Scientist: The target is a DUF3343 domain-containing protein from an Oscillospiraceae bacterium, with this sequence: MKYYIAVFSSITFANRIKKKLENSPGYITLMHTPMQLSEKGCSYSLRFKEDKLNSVIETAKMMNIKIVSIYTEDNNKYIKIQ

The starting design is an antibody Fv: VH: EVQLLESGGRLVQPGGSLTLSCAASGFTFSNYFMSWLRQAPGKGLEWVSGIELSGSLTYYAASVKGRFTISRDNSKNTLYLQMNSLTADDTAVYYCAKIKPVGIWKYTFDYWGQGTLVTVSS VL: DIQMTQSPSTLSASVGDRVNITCRASQSIDDDLAWYQQKPGKAPKFLMYKASTLHTGVPSRFSGSGSGTEFTLTISSLQPDDFATYYCQHYKSQPLTFGQGTKVEIK

How does it sit on the target?

Colleague: It uses its heavy chain, HC, while the light chain, LC, makes no steady contact. Numbering runs sequentially along each chain. CDR-H1 and CDR-H2 lie against a helical surface around target N54 and E58. In CDR-H3, HC K98 and K100 form salt bridges with target E50, and HC I104 nestles among target I57, I67, I70 and Q82. All structures and binding effects here are computed predictions, not laboratory measurements.

Scientist: Take the best design so far as the reference for each variant. What does HC I99→V do?

Colleague: Predicted affinity falls. This CDR-H3 isoleucine only grazes target N54. Valine is one carbon smaller, but the variant cannot be placed reliably on the target, so the cause is unclear.

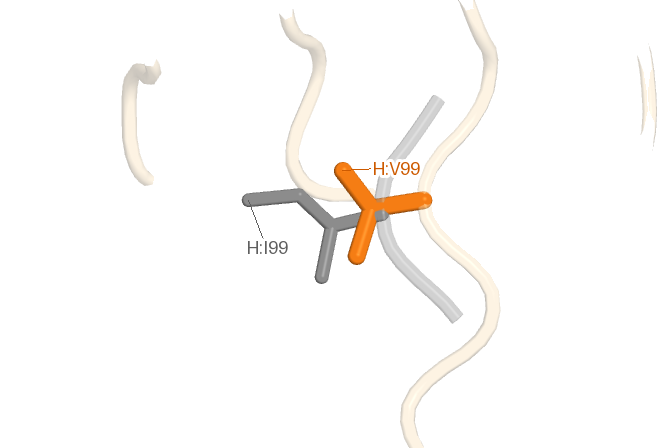
HC I99→V is shown with the old side chain gray and the new one orange; target residues, blue in close-ups, are too distant to appear. The close-ups each come from a single predicted structure, whose polar contacts are dashed; only those that persist from model to model count as bonds in the text.

Scientist: And HC Y32→H, in CDR-H1?

Colleague: Predicted affinity falls here too. The tyrosine rests against target D51. Histidine's smaller ring may cover it less well, though the variant's position is too uncertain to tell.

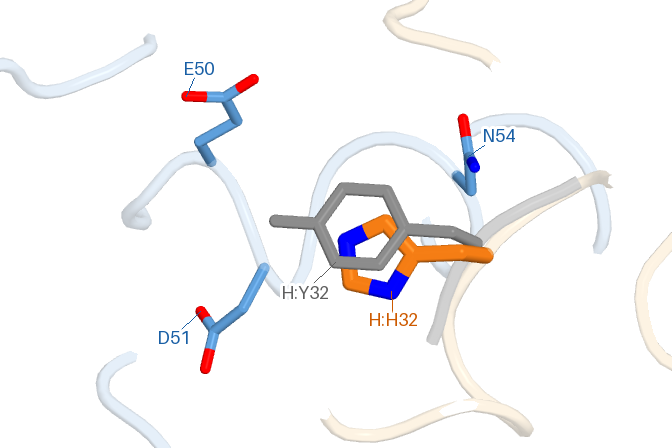
HC Y32→H is shown with target E50, D51 and N54.

Scientist: What about HC S54→Y, in CDR-H2?

Colleague: It lowers predicted affinity. The serine just brushes target E58, and there may be little room for an aromatic ring. No dependable arrangement emerges to confirm that.

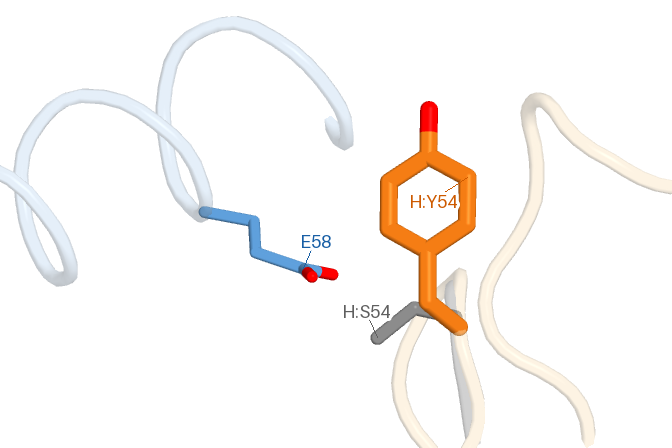
HC S54→Y appears beside target E58.

Scientist: How does HC K106→H fare?

Colleague: Predicted affinity falls. This CDR-H3 lysine lies against target Q82, which a shorter, stiffer histidine might not reach. The new contacts are unresolved.

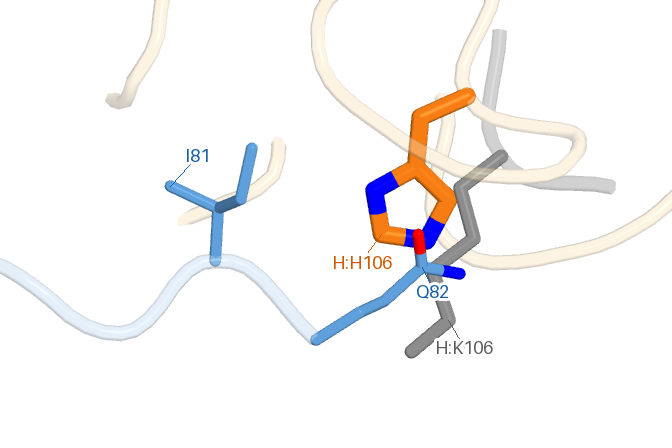
HC K106→H is drawn with target I81 and Q82.

Scientist: And the combination HC F33→Q + K106→H?

Colleague: Predicted affinity falls sharply, with no trustworthy placement. HC F33, in CDR-H1, covers target N54 and E58. The drop exceeds that of K106→H alone, suggesting that a flexible amide is a poor substitute for this ring.

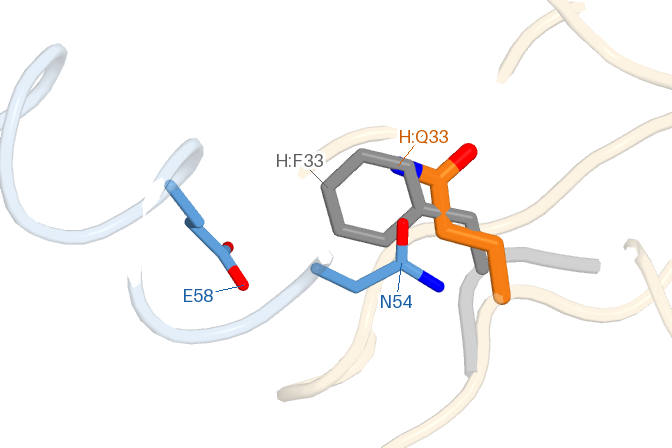
HC F33→Q is shown with target N54 and E58.

Scientist: What happens with HC F33→L + E52→Q?

Colleague: There is a fall in predicted affinity. The ring goes, as does the charge that lets HC E52, in CDR-H2, pair with target K61. The resulting complex is uncertain, and neither replacement can be blamed alone.

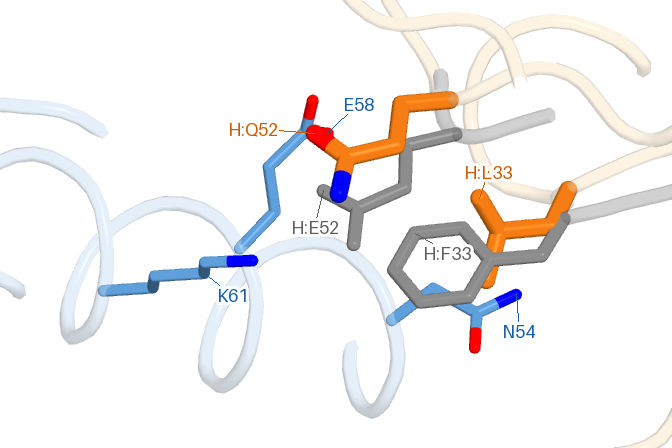
HC F33→L + E52→Q appears with target N54, E58 and K61.

Scientist: What of HC S54→D + G103→V?

Colleague: Predicted affinity falls steeply. Aspartate would bring negative charge near target E58, while valine adds bulk where the CDR-H3 glycine skims target I57, I81 and Q82. Either could hurt, but there is no reliable structure to judge from.

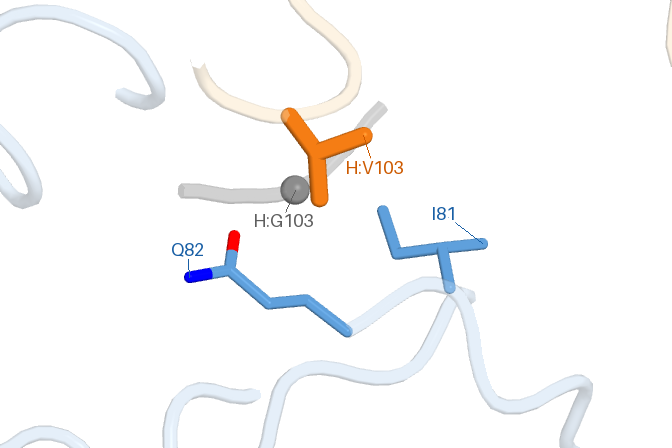
HC G103→V is drawn with target I81 and Q82.

Scientist: And HC L53→I?

Colleague: Predicted affinity rises, and this variant replaces the starting design as the reference. The CDR-H2 isoleucine keeps leucine's contacts with target N54 and S55 and its backbone hydrogen bond to target E58, but no longer packs against E58. HC S54 gains a hydrogen bond to that glutamate, so the different branching may let the loop settle more favorably.

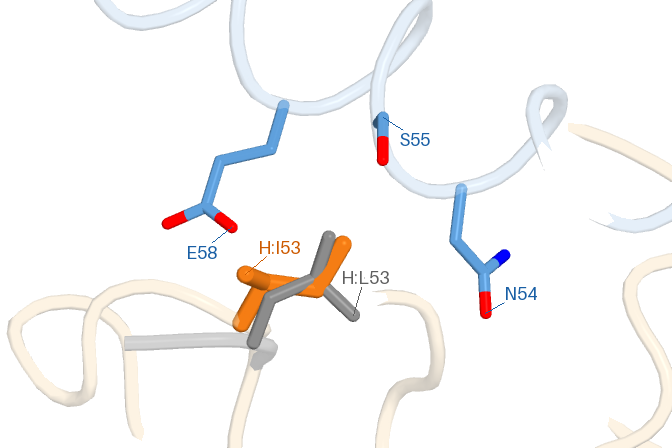
HC L53→I is shown with target N54, S55 and E58.

Scientist: What does HC L57→R do in the same loop?

Colleague: It makes predicted affinity fall. Leucine lightly touches target E58, K61 and M62. Arginine presses against K61, and the neighboring positive charges probably repel.

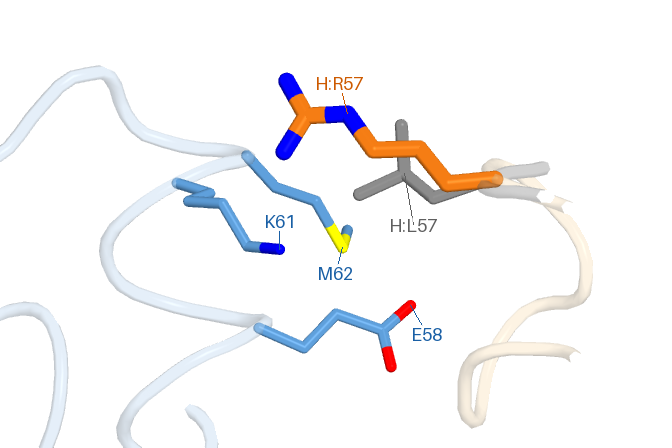
HC L57→R appears with target E58, K61 and M62.

Scientist: How about HC E52→G?

Colleague: Predicted affinity rises, so glycine is carried forward. The glutamate forms a salt bridge with target K61 but also sits near the negative target E58, which glycine merely grazes. Relief of that repulsion may outweigh the lost bridge. HC I53 and L57 now lean on target E58 and HC W105 reaches target I57, although HC I53 leaves target N54.

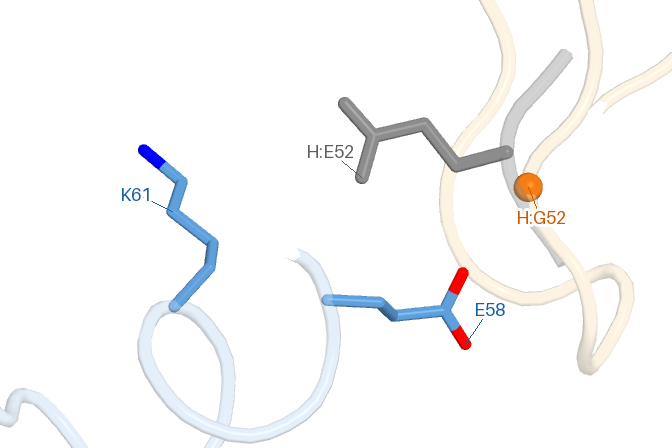
HC E52→G is drawn with target E58 and K61.

Scientist: And HC P101→L + W105→F, in CDR-H3?

Colleague: The pair raises predicted affinity, and both join the reference. Proline contacts target E50, L53 and N54, whereas leucine keeps only N54. Phenylalanine, like tryptophan, lies against target I57 and K61. Elsewhere, HC Y32 moves from target D51 to touch and hydrogen-bond with target E50, and HC S56 meets target M62. HC K100 loses its salt bridge, and HC I53 its packing against target E58. These mixed changes don't show which replacement helps.

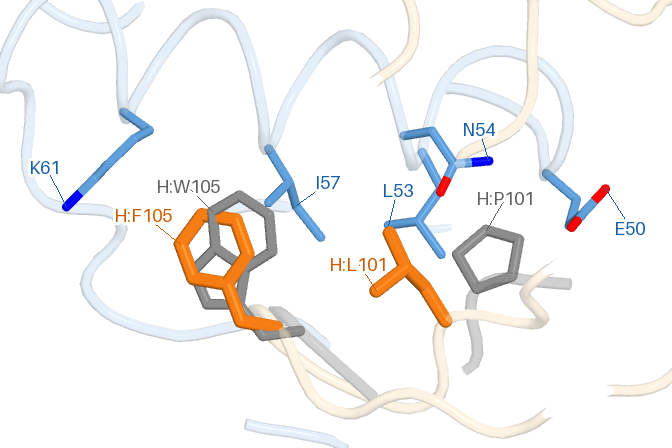
HC P101→L + W105→F is shown with target E50, L53, N54, I57 and K61.

Scientist: What follows from HC L101→G?

Colleague: A large fall in predicted affinity. Leucine's packing against target N54 gives way to faint contact with target L53 and N54. The antibody shifts, and HC Y32 loses its hold on target E50. A side chain here seems to brace the loop, which glycine may leave too flexible.

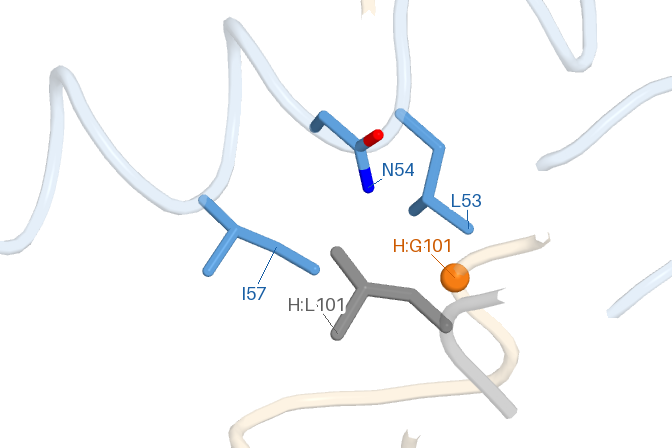
HC L101→G appears with target L53, N54 and I57.

Scientist: What about HC Y107→F?

Colleague: Predicted affinity rises, making this the reference. Neither ring has a steady target contact, so removing the hydroxyl presumably acts indirectly, through the shape of CDR-H3. HC K100 regains its salt bridge to target E50 as HC Y32 lets go, and HC L101 takes over from HC I104 against target I57.

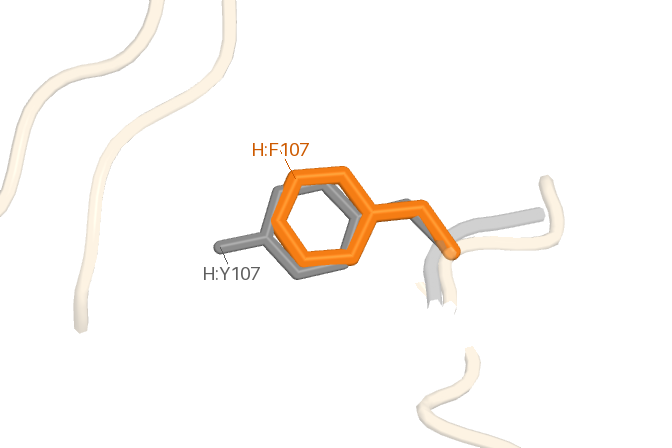
HC Y107→F is shown with no target residue near enough to draw.

Scientist: And HC F33→Y + I53→T?

Colleague: Predicted affinity falls a long way. Tyrosine still covers target N54 and E58. Threonine trades contact with target S55 for N54, keeps the backbone hydrogen bond to target E58 and adds a side-chain one. The contacts don't explain the loss, though burying new hydroxyls may cost more than it returns.

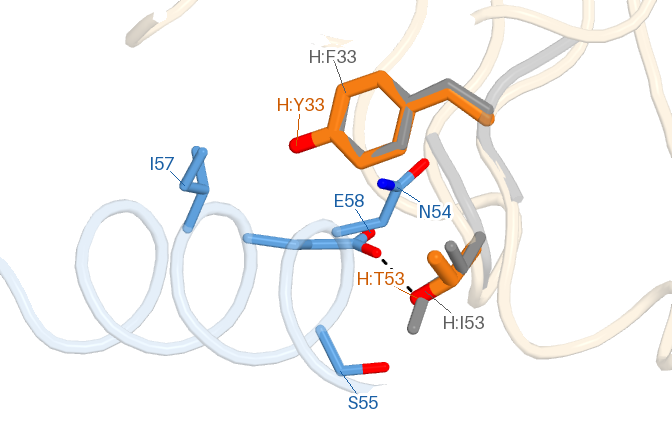
HC F33→Y + I53→T is drawn with target N54, S55, I57 and E58.

Scientist: How does HC G52→N + S56→V turn out?

Colleague: Predicted affinity falls heavily. Asparagine touches and hydrogen-bonds to target E58, and valine keeps serine's contact with target M62. HC N31 also gains a hydrogen bond to the backbone of target D51. However, HC L57 leaves target E58, HC I104 leaves target I70, and HC D110 approaches the like-charged target E50. These CDR-H2 replacements may together unsettle the wider fit.

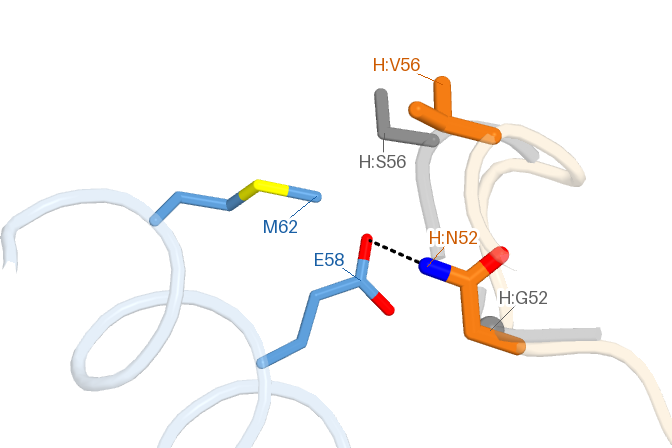
HC G52→N + S56→V appears with target E58 and M62.

Scientist: What does HC F105→I + K106→Y do?

Colleague: It brings a steep fall in predicted affinity. Tyrosine rests more fully on target Q82 than lysine now does, but isoleucine loses phenylalanine's contacts with target I57 and K61. Losing that aromatic cover is a plausible cause, although neither replacement is seen alone.

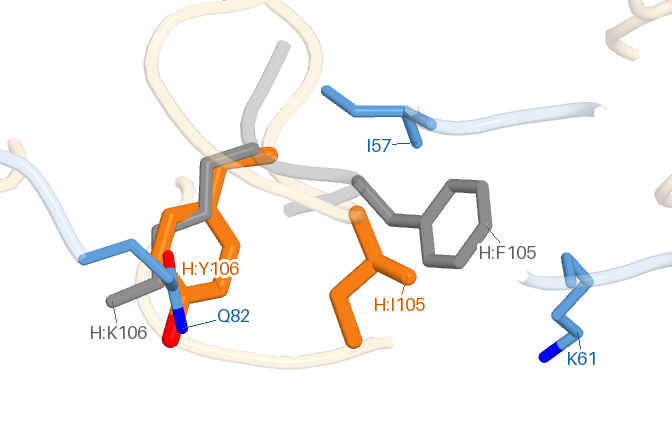
HC F105→I + K106→Y is shown with target I57, K61 and Q82.

Scientist: And LC L96→W, in CDR-L3?

Colleague: Predicted affinity is essentially unchanged, and the reference keeps leucine. Neither side chain has lasting contact with the target, which may be why the extra bulk matters little.

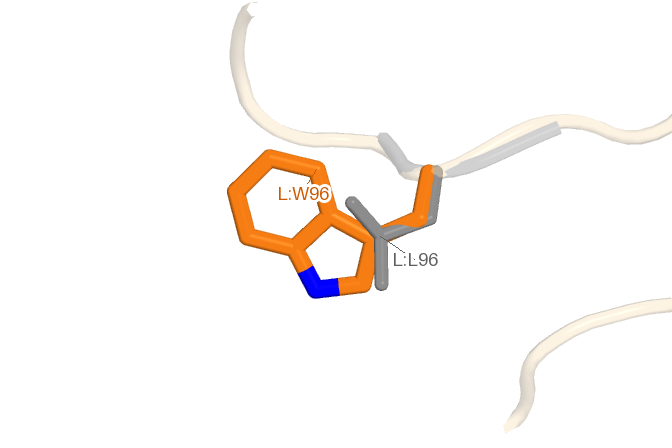
LC L96→W is shown with no target residue in drawing range.

Scientist: What about HC G52→V + LC H55→Y?

Colleague: Predicted affinity rises, and both are kept. Valine packs against target E58, plausibly filling the space left by glycine without restoring a charge. LC position 55, in CDR-L2, has no steady target contact before or after, but could contribute indirectly. HC I53 regains target N54 and HC I104 regains target I57, while HC L57 leaves target E58 and K61. HC N31 swaps a hydrogen bond with target N54 for one to the backbone of target D51.

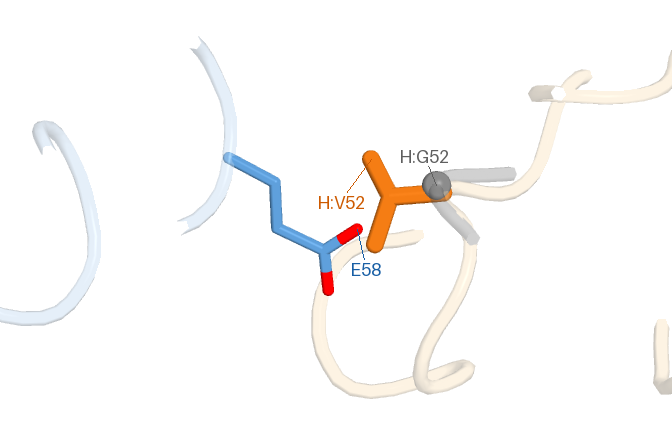
HC G52→V is drawn beside target E58.

Scientist: Which design is best overall?

Colleague: That last variant, with a confidently modelled interface and predicted affinity far above the start. It carries HC E52→V + L53→I + P101→L + W105→F + Y107→F and LC H55→Y. Its sequence is: VH: EVQLLESGGRLVQPGGSLTLSCAASGFTFSNYFMSWLRQAPGKGLEWVSGIVISGSLTYYAASVKGRFTISRDNSKNTLYLQMNSLTADDTAVYYCAKIKLVGIFKFTFDYWGQGTLVTVSS VL: DIQMTQSPSTLSASVGDRVNITCRASQSIDDDLAWYQQKPGKAPKFLMYKASTLYTGVPSRFSGSGSGTEFTLTISSLQPDDFATYYCQHYKSQPLTFGQGTKVEIK

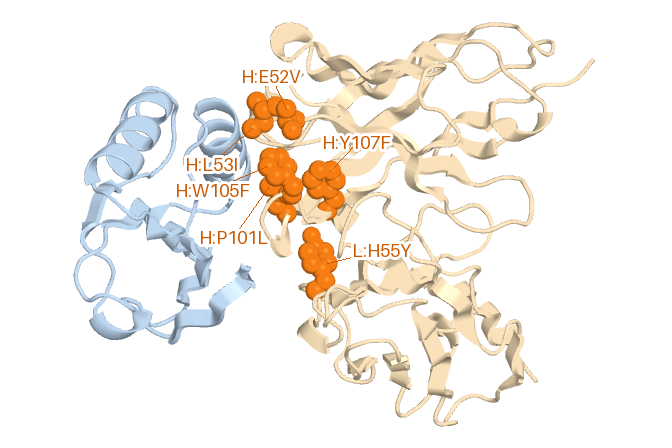
The final complex shows the target in pale blue and the binder in pale orange, with side chains that differ from the start as orange spheres.

Scientist: So what does this target want from a binder?

Colleague: The predictions favor nonpolar cover along the helical surface from target N54 to M62. On HC, that means phenylalanine at 33, valine at 52, isoleucine at 53, leucines at 57 and 101, and an aromatic ring at 105, with HC I104 tucked among the target's isoleucines. Some of those preferences rest only on paired replacements. Polar contacts complete the fit: HC S54 hydrogen-bonds to target E58, HC N31 bonds to the backbone of target D51, and HC K100 pairs with target E50. Behind the interface, phenylalanine is preferred to tyrosine at HC 107.

The predictions argue against negative charge near target E58, positive charge near target K61, a bulky ring at HC 54 and glycine at HC 101. They also suggest caution with polar side chains at HC 33, 52 and 53, since a variant can gain a hydrogen bond there and still lose much of its predicted affinity.